# Editing a minibinder against a nuclear transport factor 2 family protein

Target, a nuclear transport factor 2 family protein from Burkholderiales: MNESPTSTAMEPSAFLEPLAVYLEAFAEHDAARRGELLTRCLTADAEIWGPKRVFAGYAAISEKIAGFHKNWPECRLVLASGVNTFGNVARFAKAIVNEEGSVVASGQSVLELAPDGRISRVIPFWEALPPIPLLWPQHLAVPSSRETPNAA

Starting binder: GLTPSDRFANRVMAESRKALKSGDRKAIEKQLRLAREVARKNKRYQAKAEVHIVFLQQALAEQ

Predicted starting complex, target first:
């Protein structure tokens, strides 16, 4: 058992097109155009996980996006980091920004590709990681401890 | 139909993918500048161009 349990490794560049079309679909207010974009970037049984339900399939995901536009008028979903990848999985930071460019929500997502290169699952988190007191010896300081986090 | 601005945006994004695949720093820098123009000027393709900007910026940082 010398291999990862995943059967497919993908180049980091394999995530660009499906993620780009996904963000385009998320920005699209026209339901017919949005549906077309979703079929290009999502598998037919793709899932977006929410805190209260899983949105599965093109219709449910399109309705979720429509709900976003209704509840957050004039806001946009944007990437807020580069993309970490391994195998068929990507992780990245994201934000909702308003017309003024202010961040009104932020978080991270994990995203999985199917073997055909389309997105099969998105697992979003919208909350900052909870801080804890550092209980470890201080000589094991966090690598970015000298940089100001984007906290103010 | 696609406008001239839309056709330009699509060419930039296609060339962005090629630049990333090649790893050619000068090509990546060029497409980053052009993708930023697409994001500023083309509302239809703004979101898609912004994803390209992220990948192009990440590629430059990793060189």
């Amino acid at each position: 058992m010398n291999e990862s349990p995943t059967s497919t490794a993908m180049e980091p560049s394999a995530f660009l097109e499906p993620l780009a079309v996904y963000l385009e679909a998320f920005a699209e207010h026209d339901a017919a155009r949005r549906g077309e974009l979703l079929t290009r970037c999502l598998t037919a049984d793709a899932e977006i996980w929410g805190p209260k339900r899983v949105f599965a399939g093109y219709a449910a995901i399109s309705e979720k996006i429509a709900g976003f536009h209704k509840n957050w008028p004039e806001c946009r979903l944007v990437l807020a980091s580069g993309v970490n990848t391994f195998g068929n999985v990507a992780r990245f930071a994201k934000a909702i920004v308003n017309e003024e460019g202010s961040v009104v929500a932020s978080g991270q997502s994990v995203l999985e590709l199917a073997p055909d290169g389309r997105i099969s699952r998105v697992i979003p988190f919208w909350e900052a990681l909870p801080p804890i007191p550092l209980l470890w010896p201080q000589h094991l300081a966090v690598p970015s401890s000298r940089e100001t986090p984007n906290a103010a | 139909g696609l406008t001239p601005s839309d056709r330009f945006a699509n060419r930039v994004m296609a060339e962005s993918r090629k630049a990333l695949k090649s790893g050619d720093r000068k090509a990546i820098e060029k497409q980053l500048r052009l993708a930023r123009e697409v994001a500023r000027k083309n509302k239809r393709y703004q979101a898609k161009a912004e994803v390209h900007i992220v990948f192009l910026q990440q590629a430059l940082a990793e060189q």

All structures and outcomes here were computed, and none has been tested by experiment.

## 1. Gln46 to Arg

Changing Gln46 to Arg, in the binder's third helix, left computed binding about the same. The glutamine had only grazed the target's Arg76. Arginine lay against that residue but brought two positive charges together, so the added contact and the repulsion may have cancelled. The starting design remained the parent, the best design so far and the basis for the next mutant.

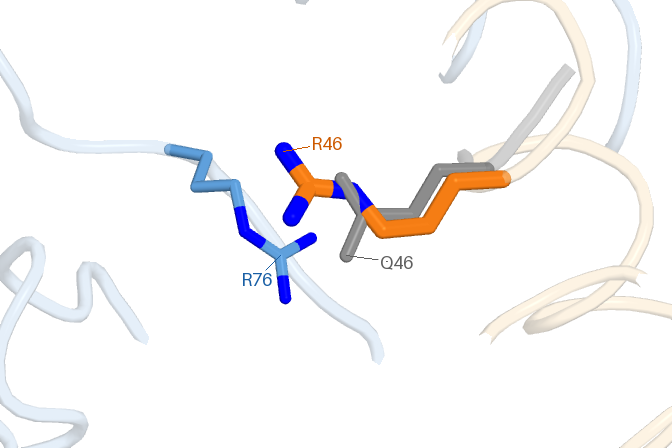
Gln46 to Arg beside target Arg76, with the old side chain gray, the new one orange and target residues blue. Only one of the repeated predictions is pictured each time, with dashes for its possible hydrogen bonds; a bond that most other predictions lack is treated as absent in the text.

## 2. Tyr45 to Lys and Glu50 to Trp

With Tyr45 changed to Lys and Glu50 to Trp, both in helix 3, the modelled interaction got far weaker. In the parent, Tyr45 brushed target Glu24, and Glu50 formed a salt bridge with target Arg76. Tryptophan cannot supply that charge pairing, but the mutant could not be placed reliably on the target, and this trial alone could not separate the edits. Neither was kept.

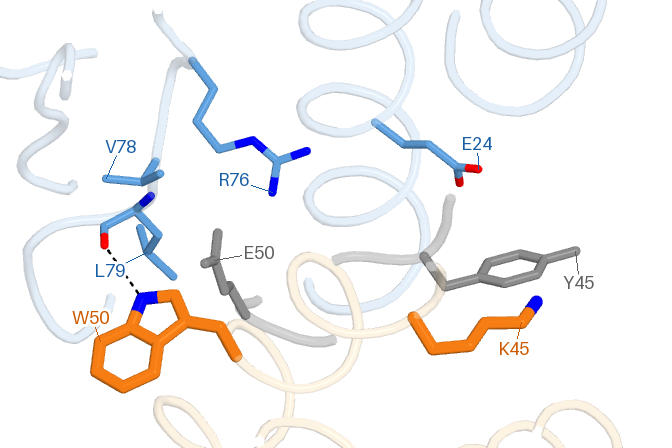
Tyr45 to Lys and Glu50 to Trp, with target Glu24, Arg76, Val78 and Leu79.

## 3. Glu50 to Val

On its own, Glu50 to Val sent computed binding sharply down. The short, uncharged valine gave up the salt bridge to target Arg76 and scarcely reached target Leu79. Other contacts shifted too: binder Gln46 gained a hydrogen bond to Arg76, while binder Val51 and Phe55 lost contact with target Leu23 and Leu19, respectively. The salt bridge may have helped seat the whole helix. The parent was retained.

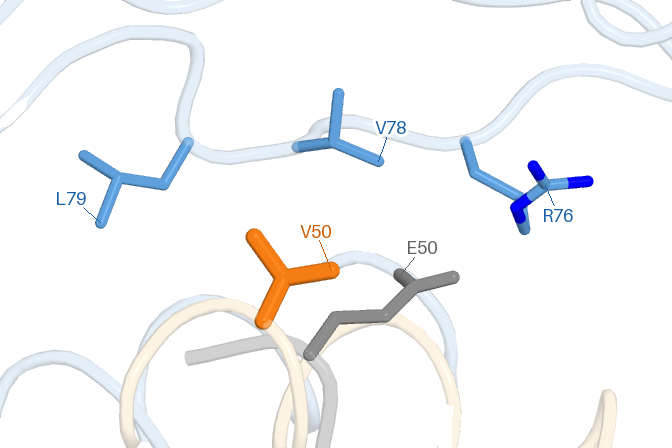
Glu50 to Val near target Arg76, Val78 and Leu79.

## 4. Phe55 to Met

The Phe55 to Met mutant was expected to be a much weaker binder and was set aside. Further along helix 3, the phenylalanine had filled a hydrophobic patch formed by target Phe15, Leu16, Leu19 and Val83. Methionine held on to Leu16 alone. Although also nonpolar, its slim, flexible chain apparently could not cover the patch as a flat ring did.

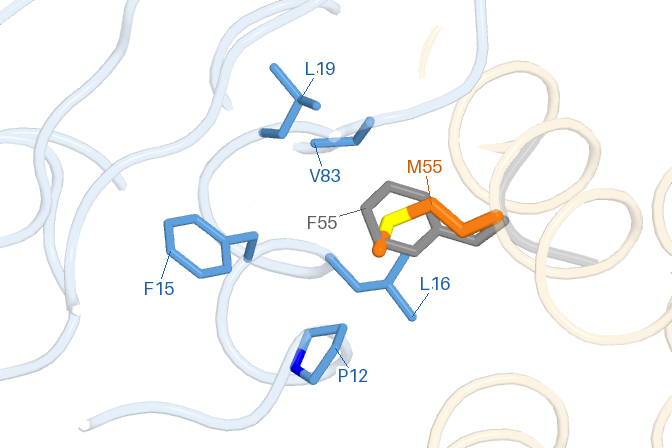
Phe55 to Met among target Pro12, Phe15, Leu16, Leu19 and Val83.

## 5. Phe55 to Tyr

Computed binding went down when Phe55 became Tyr, though less than with methionine. The ring still met target Leu16 and Val83 but lost Phe15 and Leu19. Tyrosine adds only a hydroxyl, which probably suited these greasy surroundings poorly and displaced the ring. Phe55 stayed.

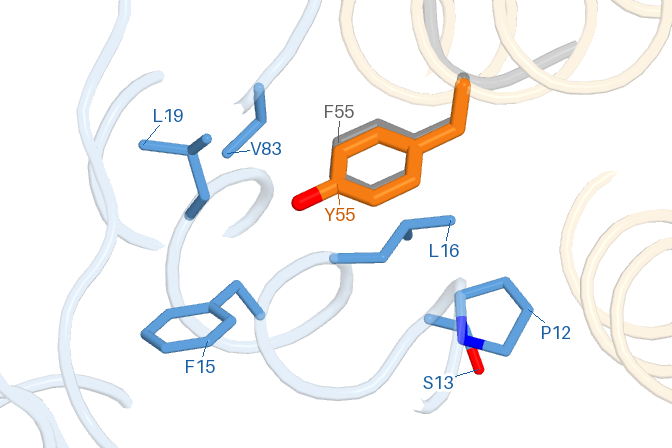
Phe55 to Tyr, with target residues including Phe15, Leu16, Leu19 and Val83.

## 6. Tyr45 to Lys

Tyr45 to Lys alone made the modelled interaction stronger, and this mutant became the parent. The tyrosine's light touch on target Glu24 gave way to a lysine near target Arg33, while binder Arg44 moved away from that arginine. One pairing of like charges thus replaced another, so the contacts did not explain the gain. The result did point to Trp50 as the likely cause of the drop in trial 2.

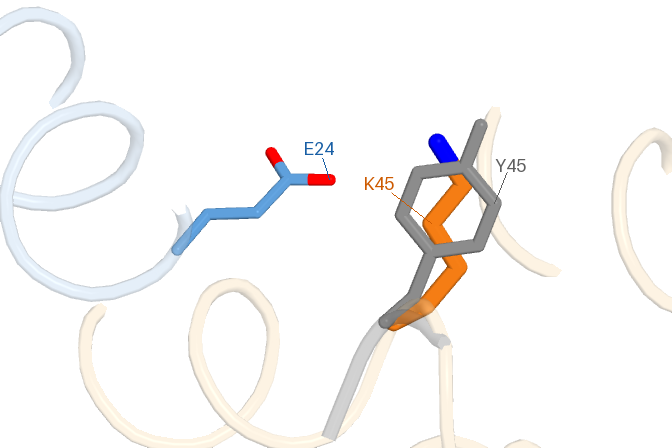
Tyr45 to Lys beside target Glu24.

## 7. Leu20 to Ile and Phe55 to Trp

Combining Leu20 to Ile in helix 1 with Phe55 to Trp lowered computed binding. Isoleucine skimmed target Leu16 just as leucine had, and tryptophan reached the same target residues as phenylalanine: Phe15, Leu16, Leu19 and Val83. The larger ring might have fitted less comfortably, but the contacts showed no cause, and neither edit was tested alone. Both were dropped.

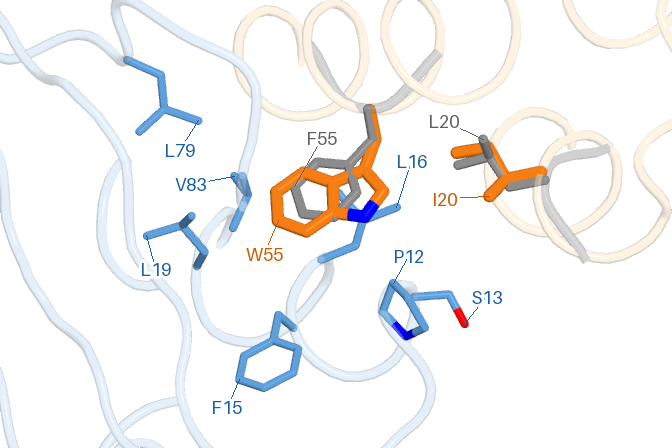
Leu20 to Ile and Phe55 to Trp, with target residues including Phe15, Leu16, Leu19 and Val83.

## 8. Glu50 to Tyr

Replacing Glu50 with Tyr gave a mutant predicted to bind far more weakly. Tyrosine rested against target Leu79 and hydrogen bonded to its backbone, but the salt bridge to target Arg76 was gone. Binder Ala47 also lost target Leu23, and binder Val51 lost target Leu19. As with valine, new contacts seemed unable to make up for the missing charge pair, and the parent was unchanged.

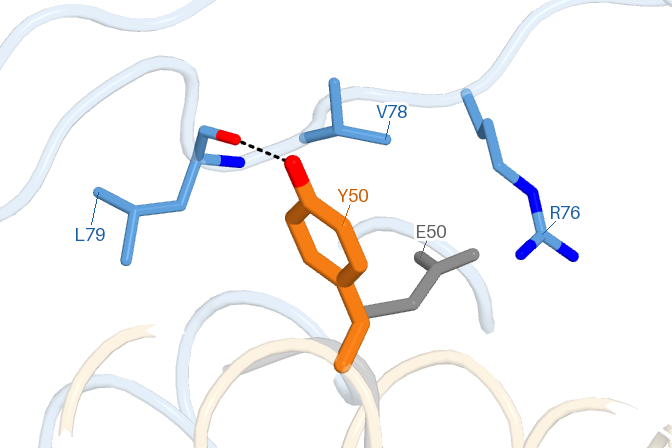
Glu50 to Tyr near target Arg76, Val78 and Leu79.

## 9. Gln46 to Arg and Lys48 to Tyr

Computed binding went up with Gln46 to Arg and Lys48 to Tyr together, and both edits were carried forward. In the parent, Lys48 on helix 3 had formed salt bridges with target Glu17 and Glu24 and touched Ala20, but it also sat near the target's positive Arg40. Tyrosine removed that repulsion, spread along target Glu17, Ala20, Val21 and Glu24, and hydrogen bonded to Glu17. Binder Lys45 also settled against Glu24.

Arg46 again leaned on target Arg76. Since that edit had made little difference in trial 1, the tyrosine was the likelier source of the gain, although it was never tried alone.

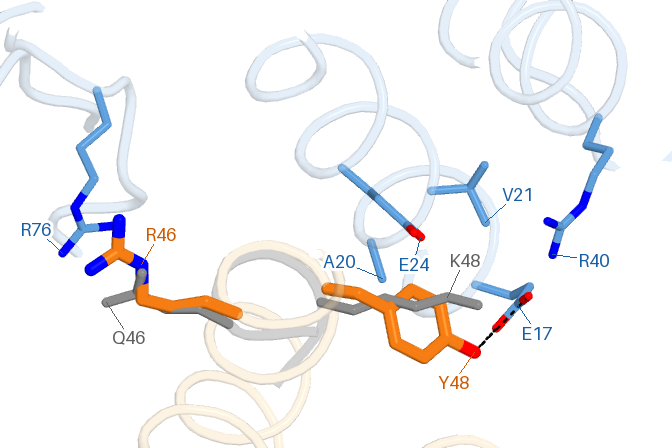
Gln46 to Arg and Lys48 to Tyr, with target Glu17, Ala20, Val21, Glu24, Arg40 and Arg76.

## 10. Arg44 to Glu

Reversing a charge on helix 3 with Arg44 to Glu had little effect on the modelled interaction. The arginine had paired with target Glu28 while lying close to target Arg33. Glutamate shed both the attraction and the repulsion and made only glancing contact with target Glu24 and Arg33. The trade was plausibly even, and the parent kept Arg44.

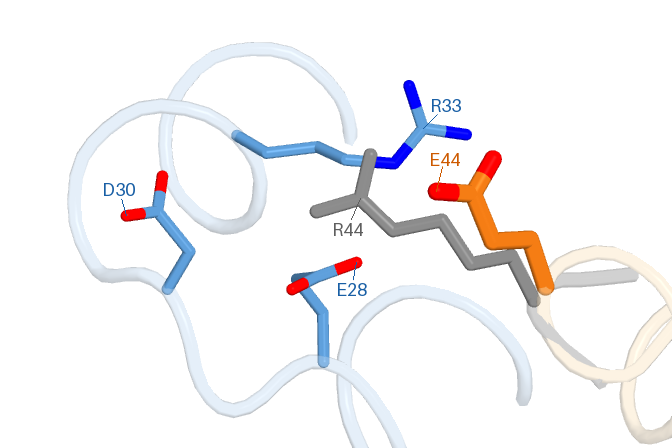
Arg44 to Glu near target Glu28, Asp30 and Arg33.

## 11. His52 to Phe

The His52 to Phe mutant was expected to bind about as well as the parent and was not adopted. Histidine, a helical turn beyond binder Tyr48, had touched target Leu16. Phenylalanine added target Ala20, and binder Met13 came up against target Glu17. However, Tyr48 lost its hydrogen bond and packing with Glu17, which may have offset the extra nonpolar contact.

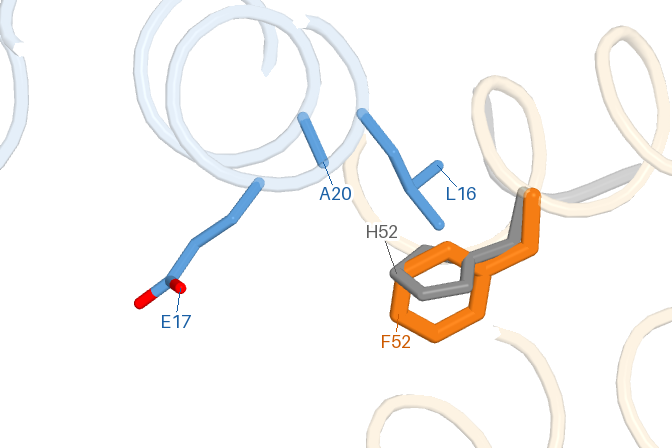
His52 to Phe beside target Leu16, Glu17 and Ala20.

## 12. Arg17 to Tyr and Ala47 to Lys

Arg17 to Tyr in helix 1, paired with Ala47 to Lys in helix 3, made computed binding fall steeply. No dependable binding arrangement emerged for the mutant. In the parent, Arg17 lay against target Leu16 and formed a salt bridge with Glu17, while the small Ala47 nestled against target Leu23. Losing the charge pair, crowding a long lysine into the alanine's place, or both could have been responsible. Neither edit was kept.

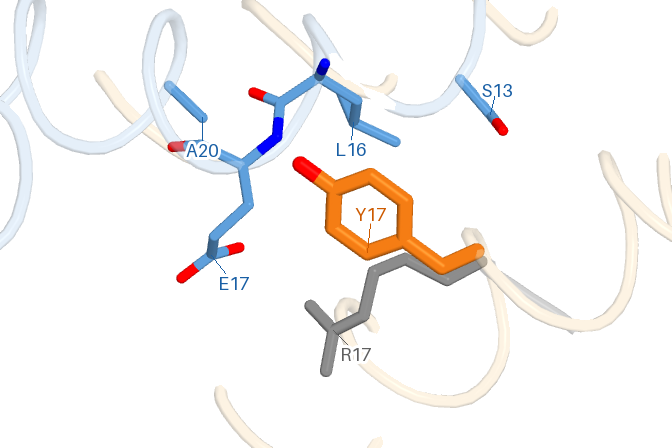
Arg17 to Tyr, with the mutant laid onto the parent's pose, near target Ser13, Leu16, Glu17 and Ala20.

## 13. His52 to Tyr

The modelled interaction grew stronger with His52 to Tyr, making this mutant the new parent. Like phenylalanine, tyrosine extended the histidine's contact with target Leu16 to include Ala20. It also hydrogen bonded to target Glu17, and binder Tyr48 kept its own hold on that glutamate. The comparison with phenylalanine suggested that the hydroxyl made the difference. The same group that was unhelpful at binder position 55 had a polar partner here.

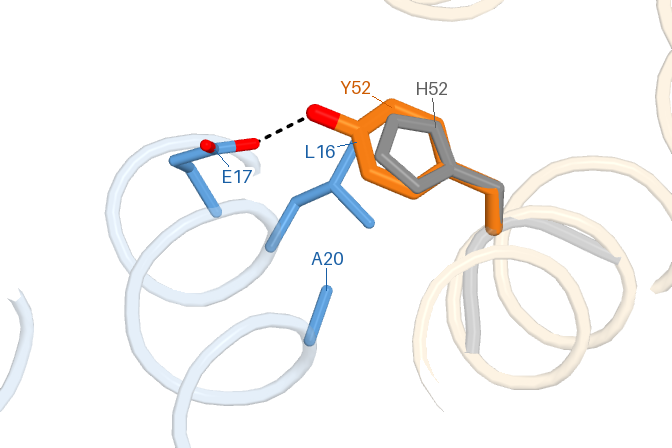
His52 to Tyr beside target Leu16, Glu17 and Ala20.

## 14. Leu20 to Gln and Gln58 to Gly

A mutant carrying Leu20 to Gln and Gln58 to Gly was expected to be a weaker binder. Binder position 20 remained in faint contact with target Leu16. Late in helix 3, Gln58 had rested on target Gly82 and hydrogen bonded to the backbone of Val83, whereas glycine made no lasting contact. Glycine also tends to loosen helices, and removing Leu20 could have disturbed the binder's own packing, so the cause remained open. Both edits were discarded.

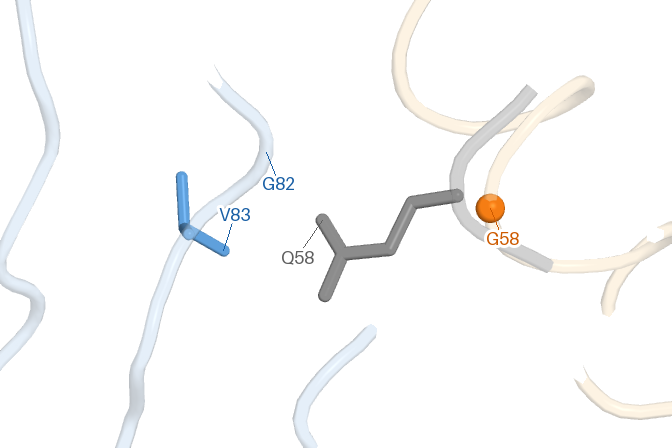
Gln58 to Gly beside target Gly82 and Val83.

## 15. Tyr48 to Ile

Tyr48 to Ile weakened the modelled interaction greatly. Isoleucine still touched target Ala20 and Glu24 but lost Val21 and Glu17, including the hydrogen bond. Binder Lys45 also stopped lying against Glu24. A short, branched, nonpolar side chain probably could not span this partly acidic surface, where both lysine and tyrosine had reached Glu17 with a polar tip. Tyr48 was retained.

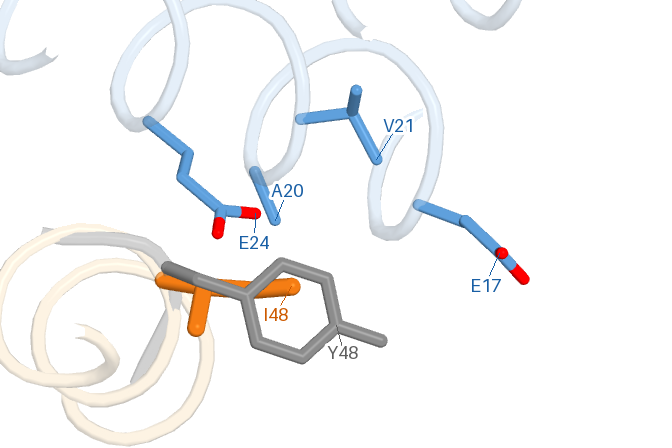
Tyr48 to Ile along target Glu17, Ala20, Val21 and Glu24.

## 16. Glu50 to Lys

When Glu50 became Lys, computed binding dropped a long way, and the parent stood. The lysine found no stable partner on the target, and binder Arg46 lost its packing against target Arg76. A positive charge now replaced the acid that had paired with Arg76, probably turning attraction into repulsion.

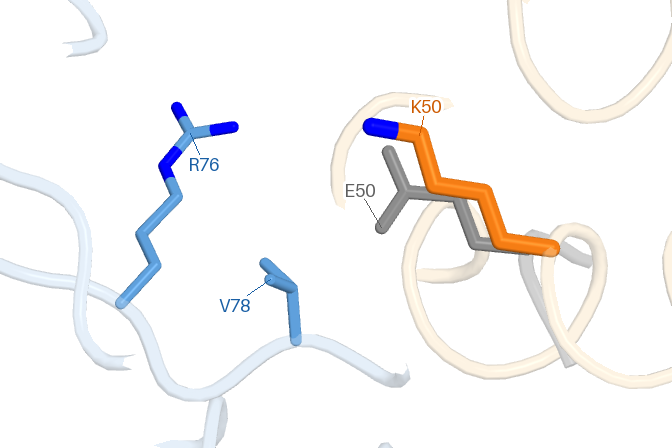
Glu50 to Lys near target Arg76 and Val78.

## The resulting design

The best design was the mutant from trial 13, carrying Tyr45 to Lys, Gln46 to Arg, Lys48 to Tyr and His52 to Tyr. It was expected to be a much stronger binder than the starting design, and its interface was predicted with confidence.

Final binder: GLTPSDRFANRVMAESRKALKSGDRKAIEKQLRLAREVARKNKRKRAYAEVYIVFLQQALAEQ

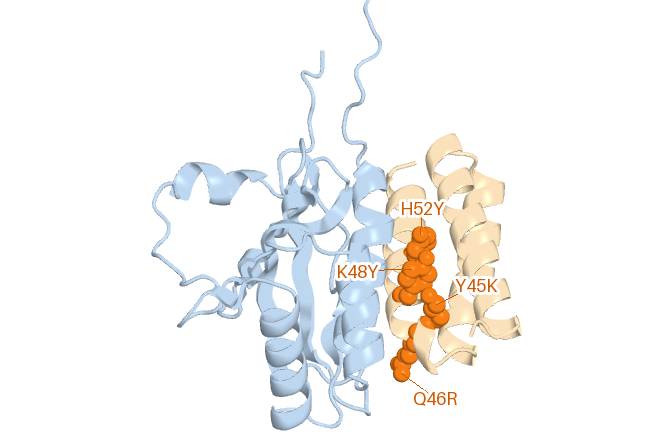
The whole final complex, with the target pale blue, the binder pale orange and the side chains that differ from the start as orange spheres.

## What this target wants from a binder

The predictions favored an interface carried by binder helix 3, with a nonpolar center. Ala47, Val51 and Val54 together covered target Leu19, Ala20, Leu23 and Leu79, although none was edited alone. Position 55, facing target Phe15, Leu16 and Val83, did best as phenylalanine. Methionine and tyrosine lowered computed binding, as did a mutant containing tryptophan.

Around that center, the predictions favored matched polar groups. Binder Glu50 paired with target Arg76, and every replacement tried, whether aliphatic, aromatic or positive, came with a large predicted loss. Tyrosines at binder positions 48 and 52 laid their rings on the target's helix and hydrogen bonded to its Glu17. Purely nonpolar alternatives were far worse at 48 and brought no gain at 52. Lysine was preferred to tyrosine at 45 and ended up in a salt bridge with target Glu24, while single edits at 44 and 46 mattered little.

On the weaker evidence of paired edits, the predictions also favored keeping binder Arg17 for target Glu17, a small residue at 47, and Gln58 for the backbone of target Val83. Above all, they argued against giving up the acid at position 50 or the ring at 55.